A helical minibinder against the NUDIX enzyme YjhB

The surface covered by the binder was a varied one, made of strands bearing aromatic and basic side chains, helices rich in glutamate, and loops carrying both charges. It belonged to the ADP-ribose pyrophosphatase YjhB, a NUDIX family protein from Intrasporangiaceae. All structures and outcomes described here were computed, with the effect of each swap judged from a modelled complex and never measured.

The target sequence was: MPTPADDADTADTDVGVEVVHRRAVRVVLLDERDHVLMIHGCDPRNPERTYWYSLGGGVEEGEDTREAAVREVWEETGLRLAPEELVGPLREDVVVFPFDGRQIHQEQVFFGARTTRFEAAPAAFEELEELSTITIDWLPGRALGQVAETVFPEFLAELVEDLVAREAATSAPTSQNWL

The starting binder, 74 residues folded into three helices, was: DDDDDEDRLWAYFLLFMREARELKHDGDPAIRALVRDRSRAYVRAAREGDLDVEALKAAFRAFFAELRERRRRR

The predicted pose of the binder on its target:
Amino acid sequence: MPTPADDADTADTDVGVEVVHRRAVRVVLLDERDHVLMIHGCDPRNPERTYWYSLGGGVEEGEDTREAAVREVWEETGLRLAPEELVGPLREDVVVFPFDGRQIHQEQVFFGARTTRFEAAPAAFEELEELSTITIDWLPGRALGQVAETVFPEFLAELVEDLVAREAATSAPTSQNWL
Amino acid sequence: DDDDDEDRLWAYFLLFMREARELKHDGDPAIRALVRDRSRAYVRAAREGDLDVEALKAAFRAFFAELRERRRRR
């Protein structure tokens, strides 16, 4: 009958940290000039505090990571990619954060993709996302270290370099592989 | 002191945004509802503040559009 909250007279009662494993995806989307498409956001309670962050979000039940990446790019930008247009994974890491008395262990997978420059517009934001978004816009990949605002992930420049390097290795005419 | 409080509030904002981005489509409807309720509370608090968020966002759009034009090189 009592829930853990009813045991909350016992807030010190160690319910035990329930660990929940989840997956998220991120996409480093480059245009033809190696500019990366980013979401420019602010804290709506302190809007002078601004930041840039990569495309992506949680993997839904029944999705694999490439399906989730394609879906998130569409939701956030309106661009439709095919799963085979994704390059990678470029990187995998784990982020741990609390939610509702649980500890979320979120595996994150980073993909790359190439497109022709376009004007992005979100197809499916909820209210907090809409209020906190200044714009969705392109940052020059080679200038990421010179952006004064916070950029997530901190290693984004490395991912851009990795993606560009992978493309050069497959596109450059080397001996018998290409020409 | 006040800078530390702002950094702490910033960290909480980032957690709320992570929840909204990562969990809004969770398979558990109770989690989806909780995320929605927390997001709505944050939005309400922001709109009750003194800052004109939309005007500031418009200024940022104009500034960064100009900066981007100067950096395009074509």

Each variant was built on the best design so far, called the baseline, and compared with it.

The first variant combined L34W and S39V, and predicted affinity fell steeply. Both positions were on the binder's second helix, where Leu34 had rested against the target's Phe99 and Asp100, and Ser39 against its Leu128. The variant could not be placed reliably on the target. Added bulk may have been the trouble, but the two swaps could not be judged separately.

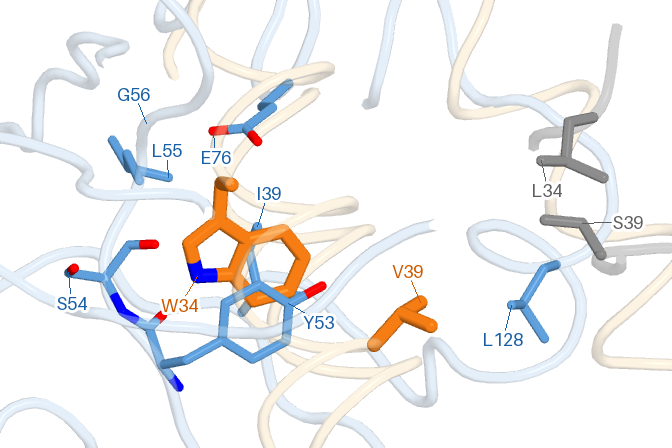
L34W and S39V laid onto the baseline pose near the target's Tyr53, Glu76 and Leu128, with old side chains in gray, new ones in orange and target residues in blue. These views use one predicted model apiece and draw its polar contacts as dashes; a bond that most other predictions lack is treated as absent in the text.

The swap I31K was predicted to diminish binding greatly. Ile31, also on the second helix, had touched the target's Phe99, and with lysine there no dependable complex emerged. A charged side chain was probably a poor substitute for a hydrophobic one, whether against the target or within the binder's own fold.

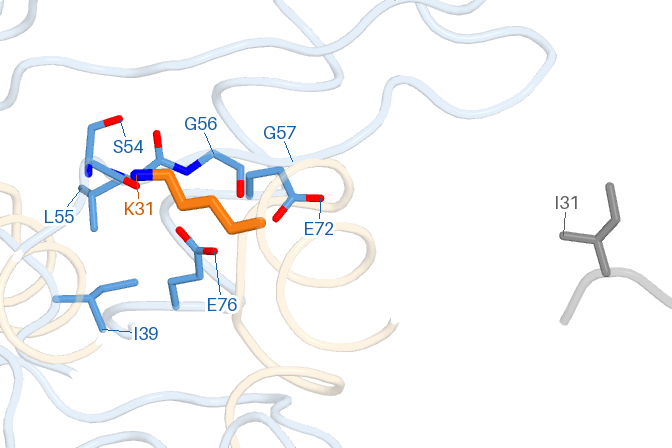
I31K laid onto the baseline pose, with the target's Ser54, Leu55, Glu72 and Glu76.

With E22D, on the first helix, predicted affinity rose sharply. The binder's Glu22 had formed a salt bridge with the target's Arg26, lain against Gly57 and Gln106, and hydrogen-bonded to the backbone of Gly58. Aspartate kept the salt bridge and the packing, and found a hydrogen bond to Gln106. Nearby, the binder's Arg18 gained a hydrogen bond to the target's Gln108, although its Glu6 lost one to Arg49. The same charge on a side chain one carbon shorter apparently fitted this site better, and the variant became the baseline.

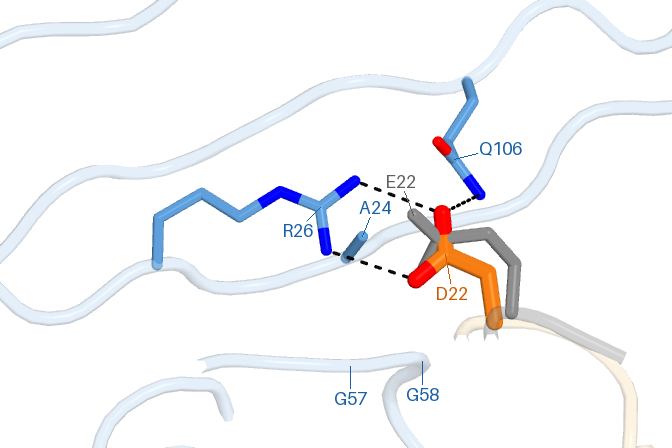
E22D with the target's Arg26, Gly57, Gly58 and Gln106.

Next came R47I, which brought a large fall in predicted affinity. Arg47, on the binder's second helix, had made a salt bridge with the target's Glu127. Isoleucine could offer that acid no counter-charge, a likely reason why the variant had no well-defined binding mode.

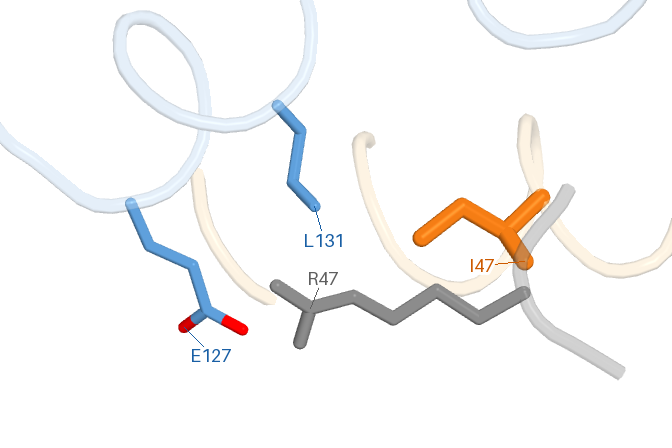
R47I with the target's Glu127 and Leu131.

Together, R21K and D26Y were predicted to diminish binding severely. Arg21 on the binder's first helix had lain against the target's Tyr53 and hydrogen-bonded to the backbone of Ser54 and Gly56, despite the like charge of Arg26 nearby. The binder's Asp26, in the following loop, had paired with the target's Arg22. Lysine lacks arginine's flat array of hydrogen-bond donors, and tyrosine cannot form a salt bridge, so either swap might explain why the modelled complex became uncertain.

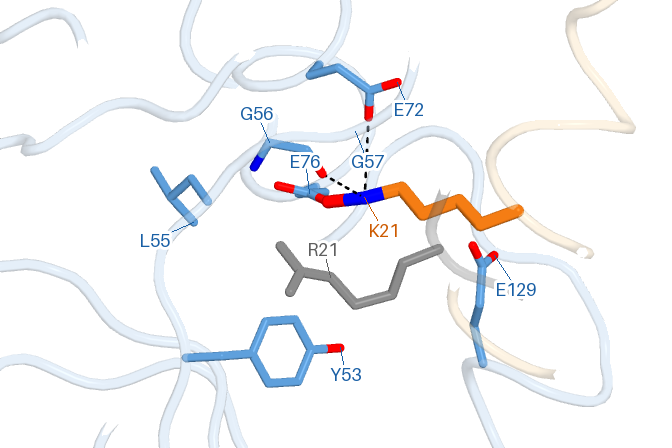
R21K with the target's Tyr53, Gly56, Glu72, Glu76 and Glu129.

Predicted affinity also fell far when F13Y was paired with D22T. Phe13, on the binder's first helix, had nestled among the target's Cys42, Asp43, Pro44, Tyr51 and Ser132, where an extra hydroxyl may have lacked room. Threonine, meanwhile, removed the charge that had met the target's Arg26. No trustworthy pose was obtained, and neither swap could be singled out.

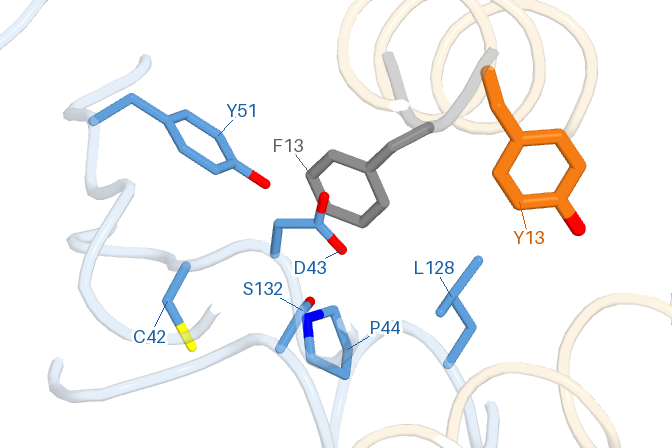
F13Y laid onto the baseline pose, with the target's Cys42, Asp43, Pro44, Tyr51 and Ser132.

The combination of W10F and R38F was predicted to boost binding. On the binder's first helix, Phe10 met the same target residues as the tryptophan had, namely Asp43, Arg49 and Tyr51. Position 38, on the second helix, had no lasting contact with the target before or after. The pose shifted, bringing the binder's Tyr12 and Leu15 onto the target's Phe99 as its Glu19 left that ring, and giving its Glu6 a hydrogen bond to Asn46. Either a smaller ring or a change within the binder could have improved the seating. Both swaps entered the baseline.

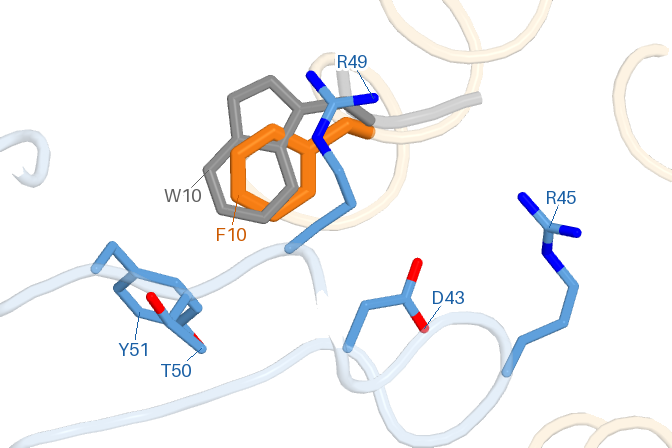
W10F with the target's Asp43, Arg49 and Tyr51.

A variant carrying L15A, R18F and R71Y showed a rise in predicted affinity. On the binder's first helix, Ala15 gave up the leucine's contacts with the target's Phe97 and Phe99. The binder's Arg18 had hydrogen-bonded to Gln106 and Gln108 but sat close to the target's positive Arg26, whereas Phe18 joined an aromatic cluster formed by the target's Tyr51, Tyr53 and Phe152. On the binder's third helix, Arg71 had touched the target's Val20 while lying near its Arg22. Tyr71 spread across Val20, Arg22, Phe99 and Ile104, hydrogen-bonding to Arg22 and, through backbone, to Arg102. Relief of charge repulsion and new ring packing may both have helped, though the shares were unknown. All three swaps were carried forward.

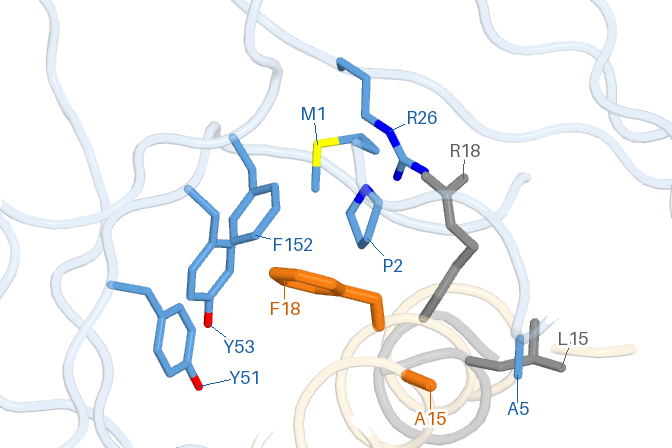
R18F and L15A with the target's Arg26, Tyr51, Tyr53 and Phe152.

The single swap F10R sent predicted affinity sharply down. The binder's Phe10 had covered the target's Asp43, Arg49 and Tyr51. Arginine lost this packing and set a positive charge beside Arg49, and the neighbouring hydrogen bond from the binder's Glu6 to the target's Asn46 disappeared. Since tryptophan and phenylalanine had both settled here, the site appeared to prefer an uncharged ring.

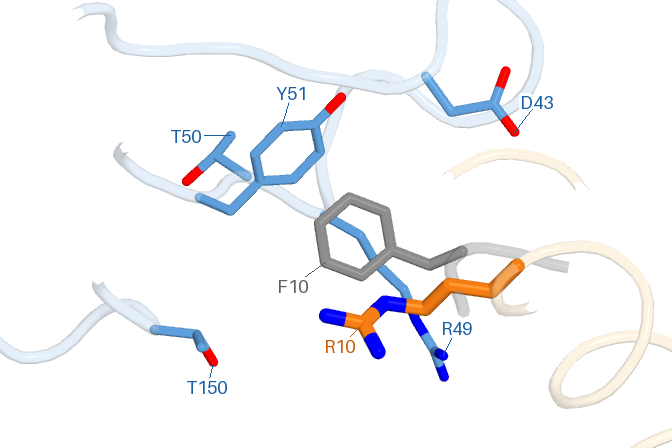
F10R with the target's Asp43, Arg49 and Tyr51.

One helical turn along, L14F was predicted to diminish binding greatly. The new ring touched the target's Tyr51 and Phe152 just as the leucine had, but the binder's Phe18 lost its hold on both, and its Glu6 again parted from Asn46. The larger, stiffer side chain probably crowded the site and disturbed how the helix lay, even though its partners were aromatic.

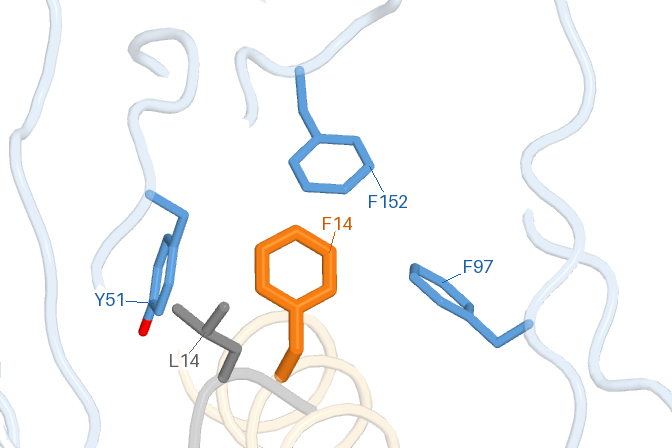
L14F with the target's Tyr51, Phe97 and Phe152.

For E6S, H25L and V43A together, predicted affinity fell a long way. Glu6, early in the binder's first helix, had paired with the target's Arg45 and hydrogen-bonded to Asn46. His25, in the loop after that helix, had hydrogen-bonded to the target's Glu60, Arg71 and Glu75. Val43, on the second helix, had leaned on the target's Glu127, Leu128 and Leu131. The swaps took away a charge, a polar ring and some hydrophobic bulk at once, and no convincing complex remained to show which mattered most.

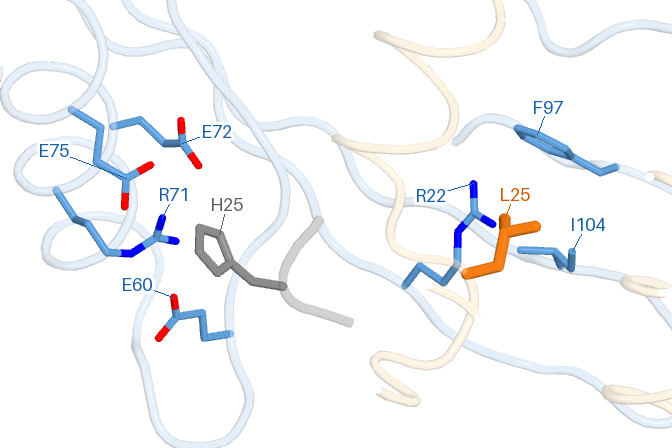
H25L laid onto the baseline pose, with the target's Glu60, Arg71 and Glu75.

The third-helix swaps L56S and R70A left predicted affinity about level. The binder's Leu56 had packed against the target's Arg45, and serine hydrogen-bonded to it instead, while position 70 had no steady partner in either form. Arg45 also gained a backbone hydrogen bond with the binder's Asp50 and lost its salt bridge to Glu6. These exchanges may have cancelled out, and the baseline was kept.

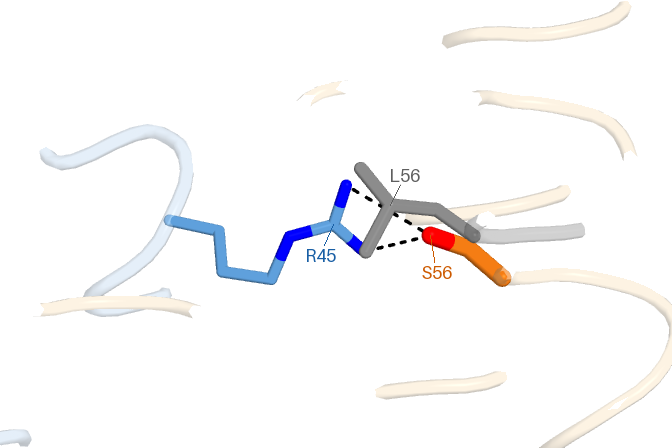
L56S with the target's Arg45.

Changing the first helix with E6K, E19Q and D22S was predicted to diminish binding. Each swap removed an acid that had paired with a target arginine: Glu6 with Arg45, Glu19 with Arg22, and Asp22 with Arg26. Lys6 and Ser22 only grazed the target, and Gln19 rested against its Ile104. The pose moved, and the binder's Arg21 lost its hydrogen bond to the target's Ser54. The missing salt bridges offered a plausible cause, though none was tested alone.

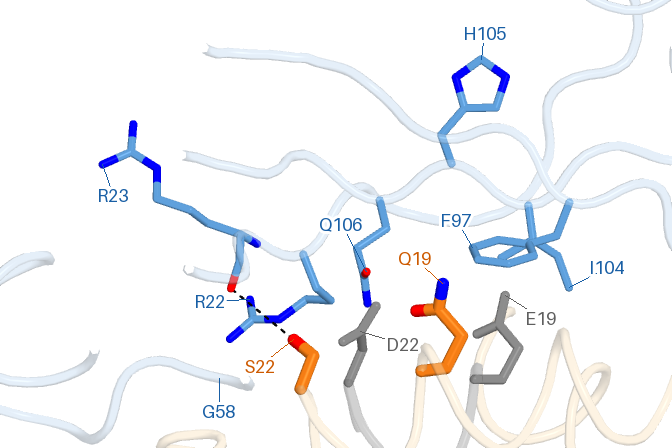
D22S and E19Q with the target's Arg22, Gly58, Ile104 and Gln106.

A steep fall in predicted affinity followed F13M, L14F and R73S. The binder's Met13 reached only the target's Asp43, where phenylalanine had also met Cys42, Pro44 and Tyr51. Phe14 once more coincided with the binder's Phe18 leaving Tyr51 and Phe152. Near the end of the third helix, Ser73 gave up a faint contact with the target's Arg102. Because L14F had been so costly alone, it could have accounted for the result without the other swaps.

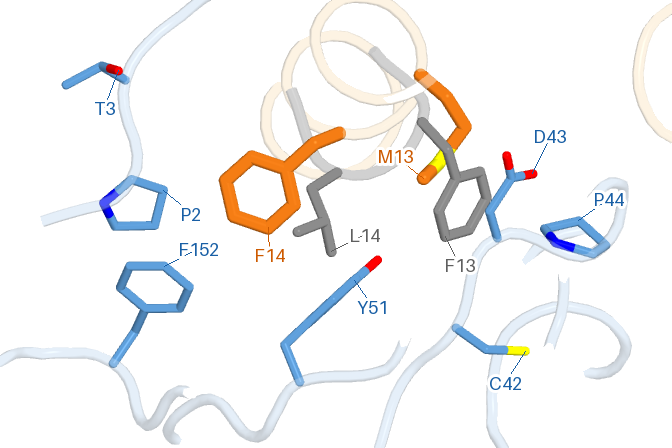
F13M and L14F with the target's Cys42, Asp43, Pro44, Tyr51 and Phe152.

With F18A and L56F, predicted affinity was essentially unchanged, and the baseline stayed. The binder's Ala18 no longer reached the target's Tyr51, Tyr53 or Phe152, while Phe56 lay on the target's Arg45 as leucine had. The contacts did not explain why losing a well-packed ring cost so little. Unless Phe56 compensated, the earlier swap at position 18 may have mattered more for removing arginine than for adding phenylalanine.

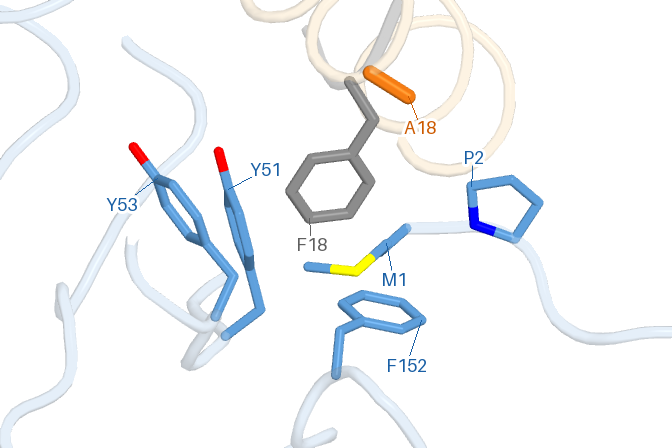
F18A with the target's Tyr51, Tyr53 and Phe152.

The best design overall carried W10F, L15A, R18F, E22D, R38F and R71Y. It had a confidently modelled interface and a predicted affinity far above that of the starting binder.

Its sequence was: DDDDDEDRLFAYFLAFMFEARDLKHDGDPAIRALVRDFSRAYVRAAREGDLDVEALKAAFRAFFAELRERYRRR

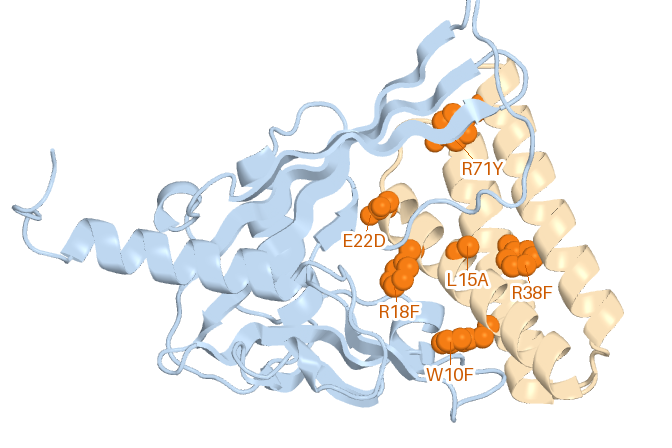
The final complex, with the target in pale blue, the binder in pale orange and the side chains that differ from the start as orange spheres.

The predictions favored a first helix with a hydrophobic face against the target's Tyr51 and its neighbours: an uncharged ring at binder position 10, leucine at 14 and, on less direct evidence, phenylalanine at 13. They also favored charges matched to the target's, most clearly a short acid at 22 facing Arg26 and arginine at 47 facing Glu127. The binder's Glu6, Glu19, Arg21, His25, Val43 and Tyr71 all held well-matched contacts in the best model, but had been changed only alongside other residues. Positions 18, 56 and 70 appeared more tolerant. The changes to avoid, by these predictions, were a positive charge at 10 beside the target's Arg49, extra bulk at 14, lysine in place of the hydrophobic residue at 31, and stripping away the acids that faced the target's arginines.